Engineer: The target is the divalent-cation tolerance protein CutA from Hyphomicrobiales: MELMQDESPDRLVCVQVTYADAKLARAVAKEIVEKRLAACVHQVRISSTYVWEGKVEEEAEHLLTAKTTMLRARDLETFIRANHPYDEPEFLVLPADAASEGYAKWVRESVA

The starting nanobody, numbered sequentially along its chain, is: QVQLQESGGGLVQAGGSLRLSCTTSGLTSDIWLYSWFRQAPGEEREFVGAIRSVFDLTDYADSVKGRFTISRDNAKNTFYLQMNSLKTEDTAVYYCAARNRRSRPDRDEYDYWGQGTQVTVSS

Backbone model:
């Protein structure tokens, strides 16, 4: 198990972003991996609840979780903003405290 | 301000083909979605198909899948509806529409609409 350093550019992170459109989410996930912006992207159907314009809204969406490095997360944000229907999409970076050494190596090599 | 102008409508026999064009002008950089709708007399406007500004991903109404194709030509600021194997049921006024990116998704609201072009399919 590798313990991650807060300031390291090669620290593993998960990036979360959501899409309402399943076909678009799948296309985005494929392109993220092909452009080496992430090693892997998970897609999960979710139900979202939030307040918008004073009303509680409920919506089915698709959550993408990308496995990448802190350094590549900046490039990933640029890509997501260019390829998202919202002008302010969800983009959340969740740094890992630790990862298995083989997995960390694979992620870093995949986005190098 | 974005403006949309349809062209290419007309009379065609069943089984024939027709291509509609929608020319966009103005500040188009924020457009996310380009769509075609149609409305027959006495009926509600119905979705025909859409193409996104990225990845050229398309969606179509079930009634037109396999017969209609949407495409874009960014150099000409134009998107198209190629209609093949036309049926009399396809007779309608066809509208192009476009939608900008938004702060979050809303329903199928569109920001810009053309004035419509008549397509008449005779038997």
């Amino acid at each position: 198990m590798e313990l991650m350093q807060d300031e390291s550019p090669d620290r593993l992170v998960c990036v979360q972003v959501t899409y309402a459109d399943a076909k678009l989410a799948r296309a985005v996930a494929k392109e993220i991996v092909e452009k080496r912006l992430a090693a892997c992207v998970h897609q999960v159907r979710i139900s979202s609840t939030y307040v918008w314009e004073g009303k509680v809204e409920e919506e089915a969406e698709h959550l993408l979780t990308a496995k990448t490095t802190m350094l590549r997360a900046r490039d990933l944000e640029t890509f997501i903003r260019a390829n998202h229907p919202y002008d302010e999409p969800e983009f959340l970076v969740l740094p890992a405290d630790a990862a298995s050494e083989g997995y960390a190596k694979w992620v870093r090599e995949s986005v190098a | 301000q974005v403006q949309l102008q349809e062209s290419g409508g007309g009379l065609v026999q069943a089984g024939g083909s027709l291509r509609l064009s929608c020319t966009t002008s103005g500040l188009t950089s924020d457009i996310w979605l380009y769509s075609w709708f149609r409305q027959a007399p006495g009926e509600e406007r119905e979705f025909v198909g859409a193409i996104r500004s990225v990845f050229d991903l398309t969606d179509y109404a079930d009634s037109v899948k396999g017969r209609f194709t949407i495409s874009r030509d960014n150099a000409k600021n134009t998107f198209y509806l190629q209609m093949n194997s036309l049926k009399t049921e396809d007779t309608a006024v066809y509208y192009c529409a476009a939608r900008n990116r938004r702060s979050r998704p809303d329903r199928d609201e569109y920001d810009y609409w053309g004035q419509g072009t008549q397509v008449t399919v005779s038997s």

Analyst: All structures and binding effects here come from computation rather than measurement.

Engineer: The first trial makes V54S in CDR2 and R101K in CDR3. V54 grazes target L24, A82 and N83, while R101 hydrogen-bonds to the backbone of target A82 and H84. Is the pair tolerated without loss of predicted affinity?

Analyst: Yes, predicted affinity even improves, and this becomes the parent. S54 hydrogen-bonds to target N83, K101 bonds to the backbone of target R81 and H84, and binder F55 reaches target F79. A hydroxyl plausibly suits N83 better than valine does, though neither mutation is isolated.

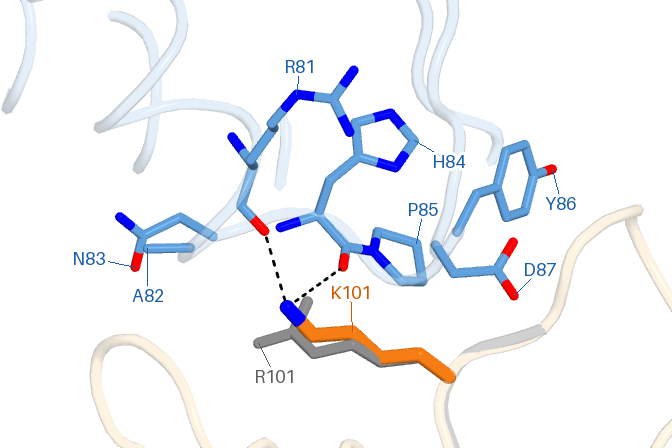
R101K beside target residues R81 to D87, with the old side chain gray, the new one orange and the target's residues blue. These views use one predicted model apiece and draw its polar contacts as dashes; only those that persist from model to model count as bonds in the text.

Engineer: Next come S54T, L57A, T58I and S103R. S54 bonds to target N83, L57 lies against K23, L24 and A27, and T58 and S103 make backbone hydrogen bonds to K23 and D87. Is this variant predicted to outperform the parent?

Analyst: No, it underperforms badly, with no reliable bound structure. Shrinking L57 may strip hydrophobic cover from the target helix, but any of the four could contribute.

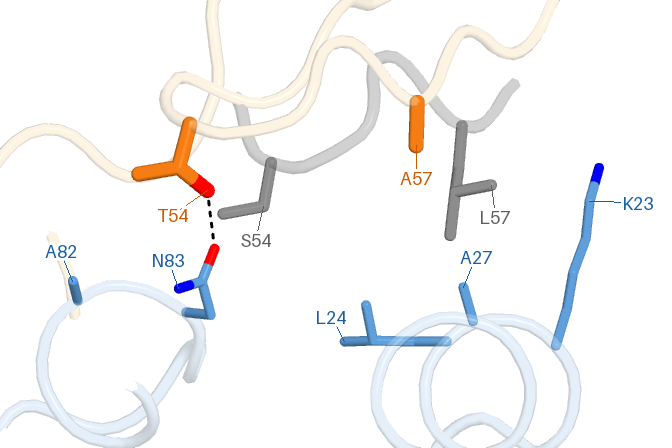
S54T and L57A with target K23, L24, A27, A82 and N83.

Engineer: Take S54N with R102I. S54 bonds to target N83, and R102 pairs backbone to backbone with target P85 and D87. Do they weaken the modelled interaction?

Analyst: Yes, greatly, and the binder cannot be placed with confidence. Asparagine may be too large at 54, or a branched isoleucine may disturb the backbone pairing.

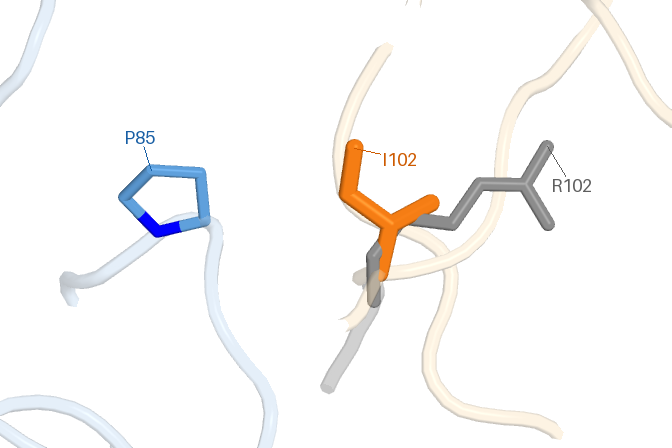
R102I next to target P85.

Engineer: Binder R52 forms a salt bridge with target D21, and L57 covers K23, L24 and A27. Do R52T and L57D hurt predicted binding?

Analyst: Yes, they hurt it. T52 has no lasting target contact. D57 gains a salt bridge to target K23, but leaves L24 and A27 and sits near the similarly charged D21. The new charge pair apparently cannot repay those losses.

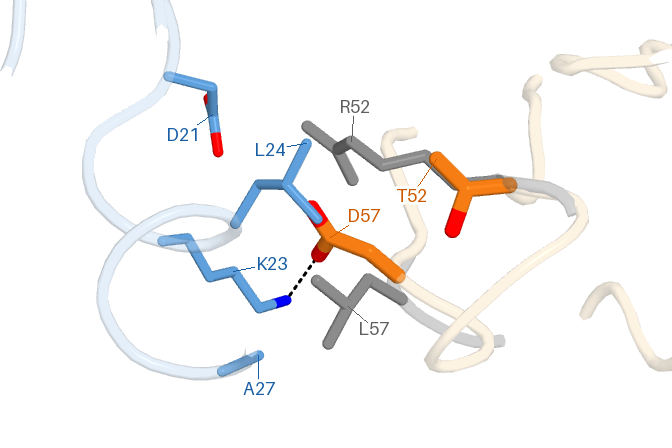
L57D and R52T with target D21, K23, L24 and A27.

Engineer: Now S54T, R99M, K101R and R107P. S54 bonds to target N83 and K101 to the backbone of R81 and H84, while R99 and R107 make no stable contact. Is predicted binding preserved, improved or reduced?

Analyst: Reduced. R101 adds a bond to the target's A82 backbone, but T54 touches N83 without hydrogen-bonding, and binder F55 loses target A27. M99 and P107 stay off the target. Disturbance around 54 and 55 is a possible cause.

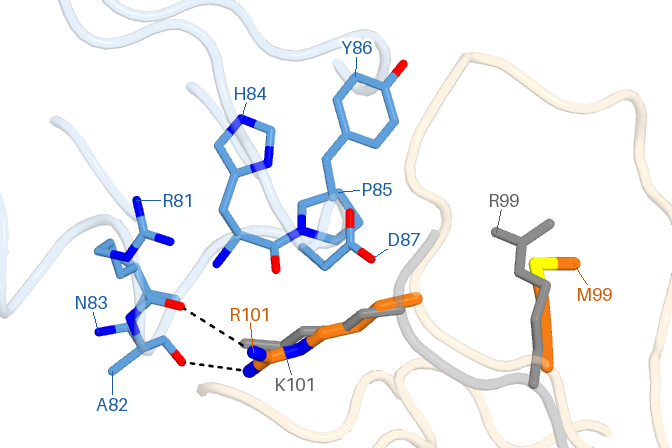
K101R and R99M, shown with target R81 to D87.

Engineer: Are S54R and R102Y tolerated without loss of predicted affinity? They replace the serine bonded to target N83 and the arginine paired with the P85 and D87 backbone.

Analyst: No, much of the predicted affinity is lost, and no trustworthy complex emerges. Arginine may crowd the space serine occupies, though the tyrosine could also be responsible.

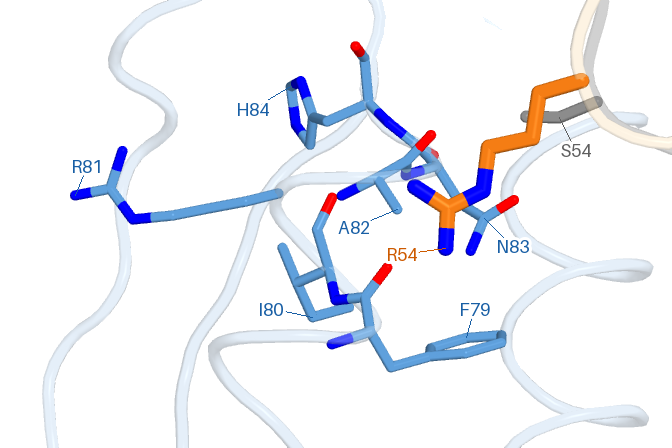
S54R laid onto the earlier design's pose, near target F79 to H84.

Engineer: Consider S53R, K101R, P105G and R107P. S53 and R107 have no persistent contacts, K101 bonds to the backbone of target R81 and H84, and P105 rests on target Y86. Should this variant outperform the parent?

Analyst: Yes, it is predicted to, and it becomes the parent. R53 brushes target A82, R101 adds the A82 backbone bond, G105 skims target Y50 and W52, and P107 meets that tryptophan. Binder R104 gains a salt bridge to target E90. Moving the proline may let CDR3 settle differently. K101R and R107P also appeared in a losing variant, so they do not guarantee a gain.

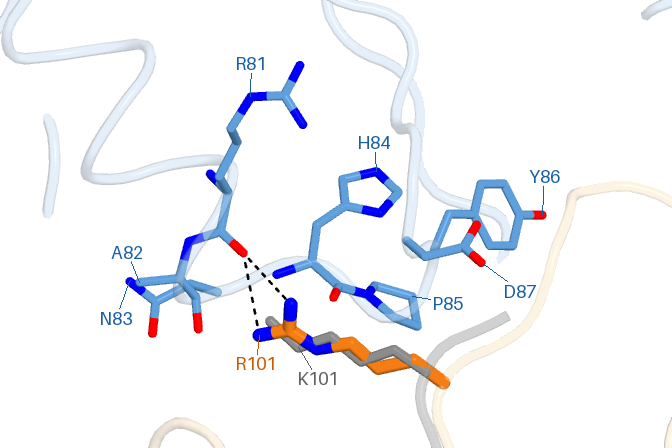
K101R alongside target R81, A82, H84 and P85.

Engineer: From this parent, do S54N and R102K weaken the modelled interaction? S54 still bonds to target N83, and R102 to the backbone of P85 and D87.

Analyst: Yes, severely, leaving no dependable binding geometry. Lysine keeps the charge and could in principle make the same backbone bonds. That casts suspicion on asparagine at 54, although an arginine-specific role at 102 remains possible.

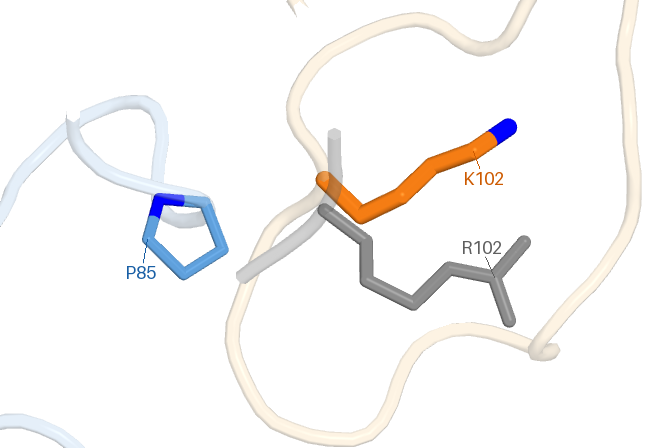
R102K beside target P85.

Engineer: Next are R52P, R101N, R104K and G105R. Binder R52 pairs with target D21, R101 bonds to the backbone of R81, A82 and H84, and G105 skims Y50 and W52. R104 touches target T18, Y50, W52 and Y86 and forms salt bridges with E61 and E90. Does this set hurt predicted binding?

Analyst: Yes, heavily, and the placement becomes uncertain. Proline cannot keep the D21 salt bridge, asparagine has less reach, and lysine lacks arginine's flat, multi-donor tip. Their shares cannot be separated.

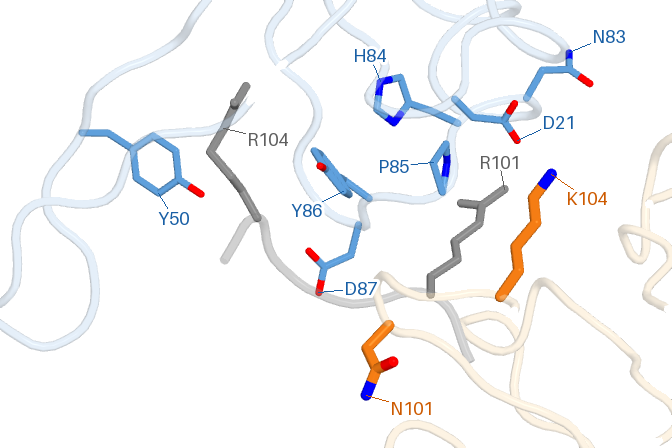
R104K and R101N laid onto the earlier design's pose, with target D21, Y50 and N83 to D87.

Engineer: S54K replaces the partner of target N83, and R104A the arginine among Y50, Y86, E61 and E90. Is predicted binding preserved, improved or reduced?

Analyst: Sharply reduced, with no credible docking. Alanine can neither cover the tyrosines nor pair with the glutamates, and lysine may be too long at 54.

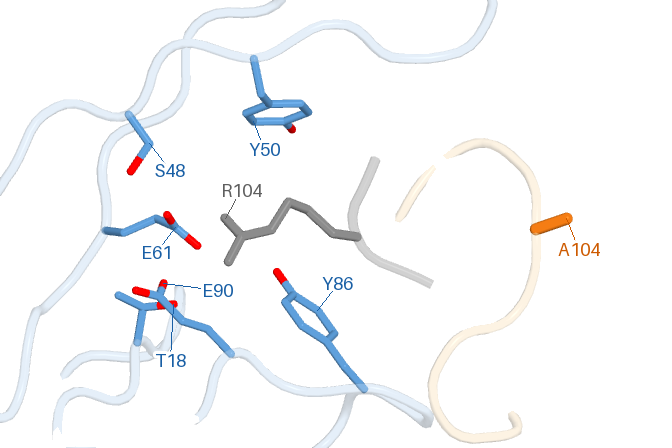
R104A laid onto the earlier design's pose, among target T18, Y50, E61, Y86 and E90.

Engineer: What about S54I, D59G, R102Y and D106E? S54 bonds to target N83, binder D59 forms a salt bridge with K23, R102 pairs with the P85 and D87 backbone, and D106 grazes target W52. Are they tolerated in the prediction?

Analyst: No, predicted affinity falls steeply, and the complex is unresolved. Isoleucine has no hydroxyl for N83 and glycine no charge for K23, which are plausible costs among four changes.

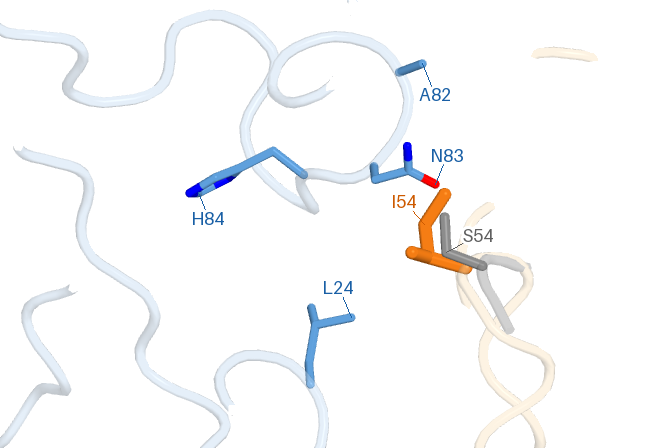
S54I laid onto the earlier design's pose, with target L24, A82, N83 and H84.

Engineer: R101 bonds to the target backbone from R81 to H84, and R104 spans the target's tyrosines and glutamates. Is a variant with R101Y and R104Y predicted to outperform the parent?

Analyst: No, it falls far behind and has no convincing bound arrangement. Tyrosine offers an aromatic surface, but probably cannot replace a positive charge facing backbone carbonyls or carboxylates.

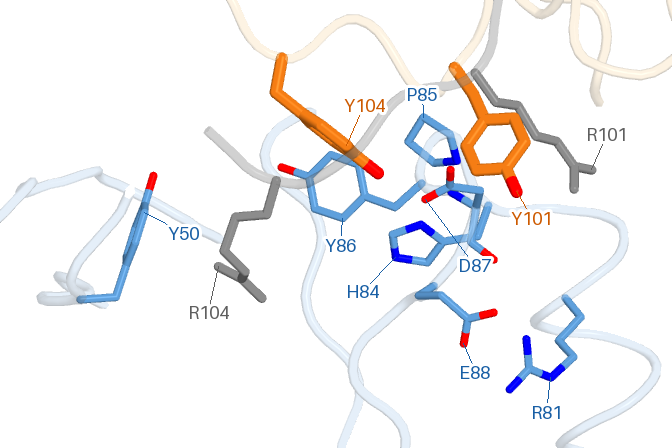
R104Y and R101Y laid onto the earlier design's pose, with target Y50, R81 and H84 to E88.

Engineer: D30 in CDR1 has no regular target contact, and D106 only grazes target W52. Do D30N and D106E weaken the modelled interaction?

Analyst: No, it is predicted to tighten, and this becomes the parent. E106 lies against target W52 and N30 lightly meets target D87, although R101 loses its bond to target R81. The longer glutamate may reach the ring better, and removing a negative charge near D87 may ease repulsion. Either could account for the gain.

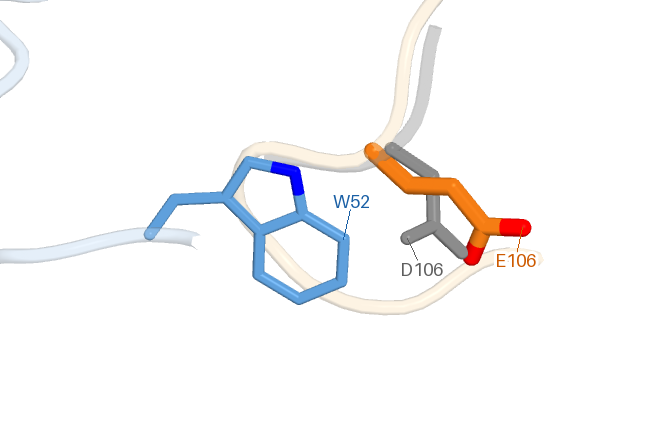
D106E next to target W52.

Engineer: Now L57A, D59I, R102K and R104S. L57 covers target K23, L24 and A27, binder D59 pairs with K23, R102 bonds to the P85 and D87 backbone, and R104 engages Y50, Y86, E61 and E90. Do they hurt predicted binding?

Analyst: Yes, badly, and no reliable pose remains. Both loops give up charged and hydrophobic contact surface at once, which likely explains it without singling out a mutation.

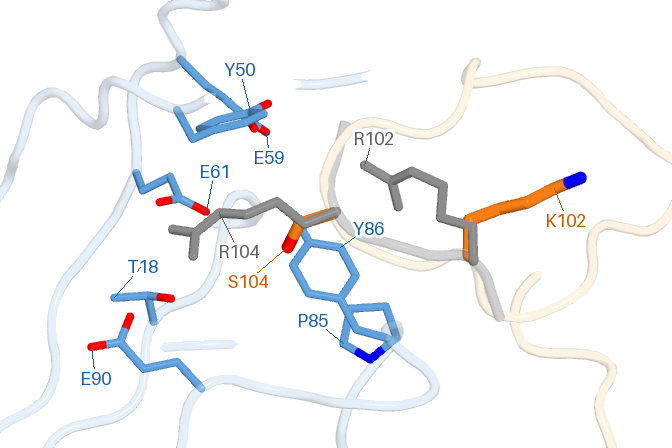
R104S and R102K laid onto the earlier design's pose, with target Y50, E61, P85, Y86 and E90.

Engineer: S54 bonds to target N83, and F55 nestles among L24, A27, V28, E31, F79 and N83. Following S54G and F55I, is predicted binding preserved, improved or reduced?

Analyst: Greatly reduced. G54 loses the hydrogen bond and only brushes target A82 and N83. I55 keeps A27, V28 and N83 but loses L24, E31 and F79. Hydrophobicity alone seems insufficient here, as isoleucine covers less than the ring does, though the lost bond may matter too.

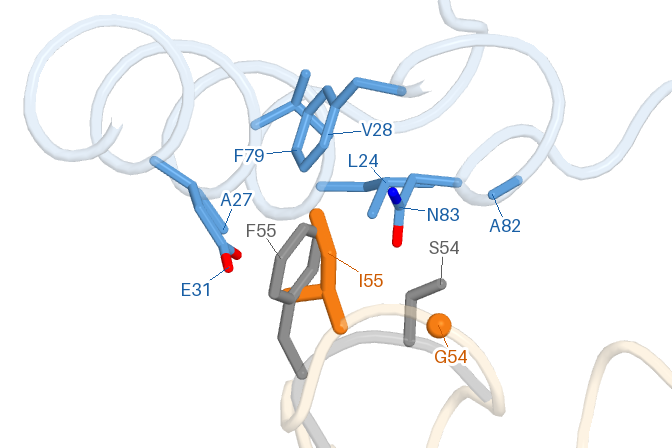
F55I and S54G with target L24, A27, V28, E31, F79, A82 and N83.

Engineer: T58 makes a backbone hydrogen bond to target K23, and R104 contacts Y50, Y86, E61 and E90. Are T58V and R104N tolerated without loss of predicted affinity?

Analyst: No, the predicted loss is large, and the binder's position is unclear. Valine resembles threonine in shape and could keep a backbone bond, so the short, neutral asparagine is the likelier cause.

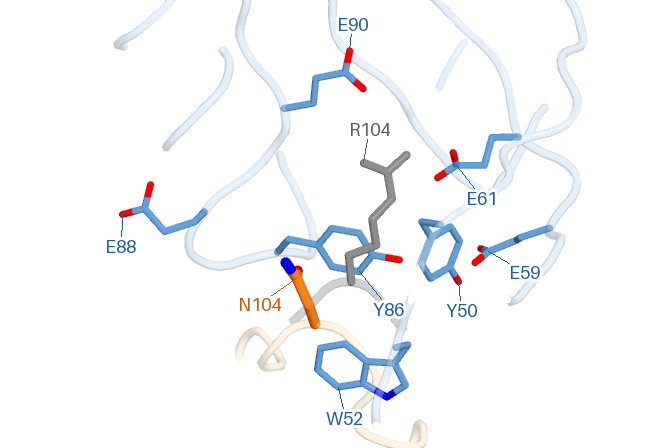
R104N with target Y50, W52, E61, Y86 and E90.

Engineer: Binder R52 pairs with target D21 but sits near the positive K23, and S103 touches target W52. Is a variant with R52W and S103G predicted to outperform the parent?

Analyst: No, it underperforms by a wide margin. The new tryptophan lies against target D21 and L24 with no salt bridge, and G103 only skims Y86 and D87. Binder W32 and F55 both lose target L24, and R104 loses Y50. The bulky ring may displace its neighbours, while glycine may loosen CDR3.

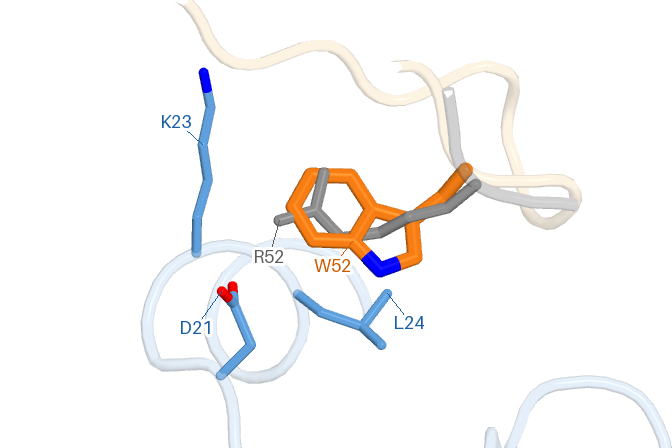
R52W with target D21, K23 and L24.

Engineer: Which design is best overall?

Analyst: The parent carrying D30N, S53R, V54S, P105G, D106E and R107P, with arginine restored at 101. It is predicted to bind far better than the start, with moderate confidence in its interface: QVQLQESGGGLVQAGGSLRLSCTTSGLTSNIWLYSWFRQAPGEEREFVGAIRRSFDLTDYADSVKGRFTISRDNAKNTFYLQMNSLKTEDTAVYYCAARNRRSRGEPDEYDYWGQGTQVTVSS

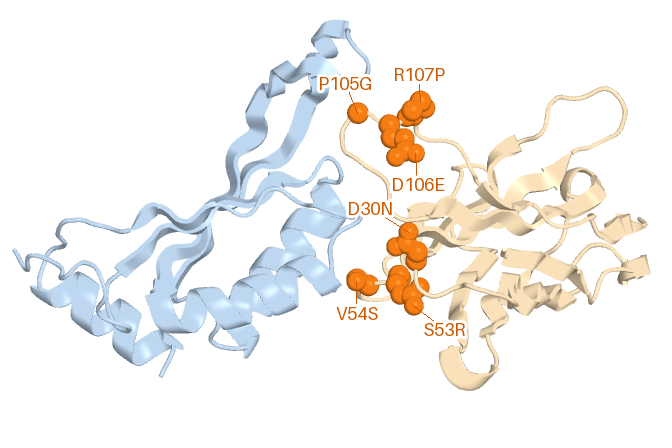
The final complex, with the target pale blue, the binder pale orange and side chains that differ from the start as orange spheres.

Engineer: What does this target want from a binder?

Analyst: On the target's helices, the predictions favor a broad aromatic at binder 55, leucine at 57 and a small hydrogen-bonding serine at 54, facing target N83. Binder W32, never varied, spans target L24 and N83 to P85. Complementary charges flank this patch, with binder R52 opposite target D21 and binder D59 opposite target K23.

In CDR3, they favor arginine or lysine at 101 for the target backbone around H84, and R102 pairing with the backbone of P85 and D87. They also favor arginine at 104, against target Y50, Y86, E61 and E90, with binder S103, G105 and E106 meeting target W52.

They disfavor replacing R52, S54, R102 or R104, shrinking F55 or L57, and removing the charge of D59. Because mutations always came in groups, these preferences are inferences. The predicted gains came from combinations that mostly changed lightly engaged positions while keeping the main contacts.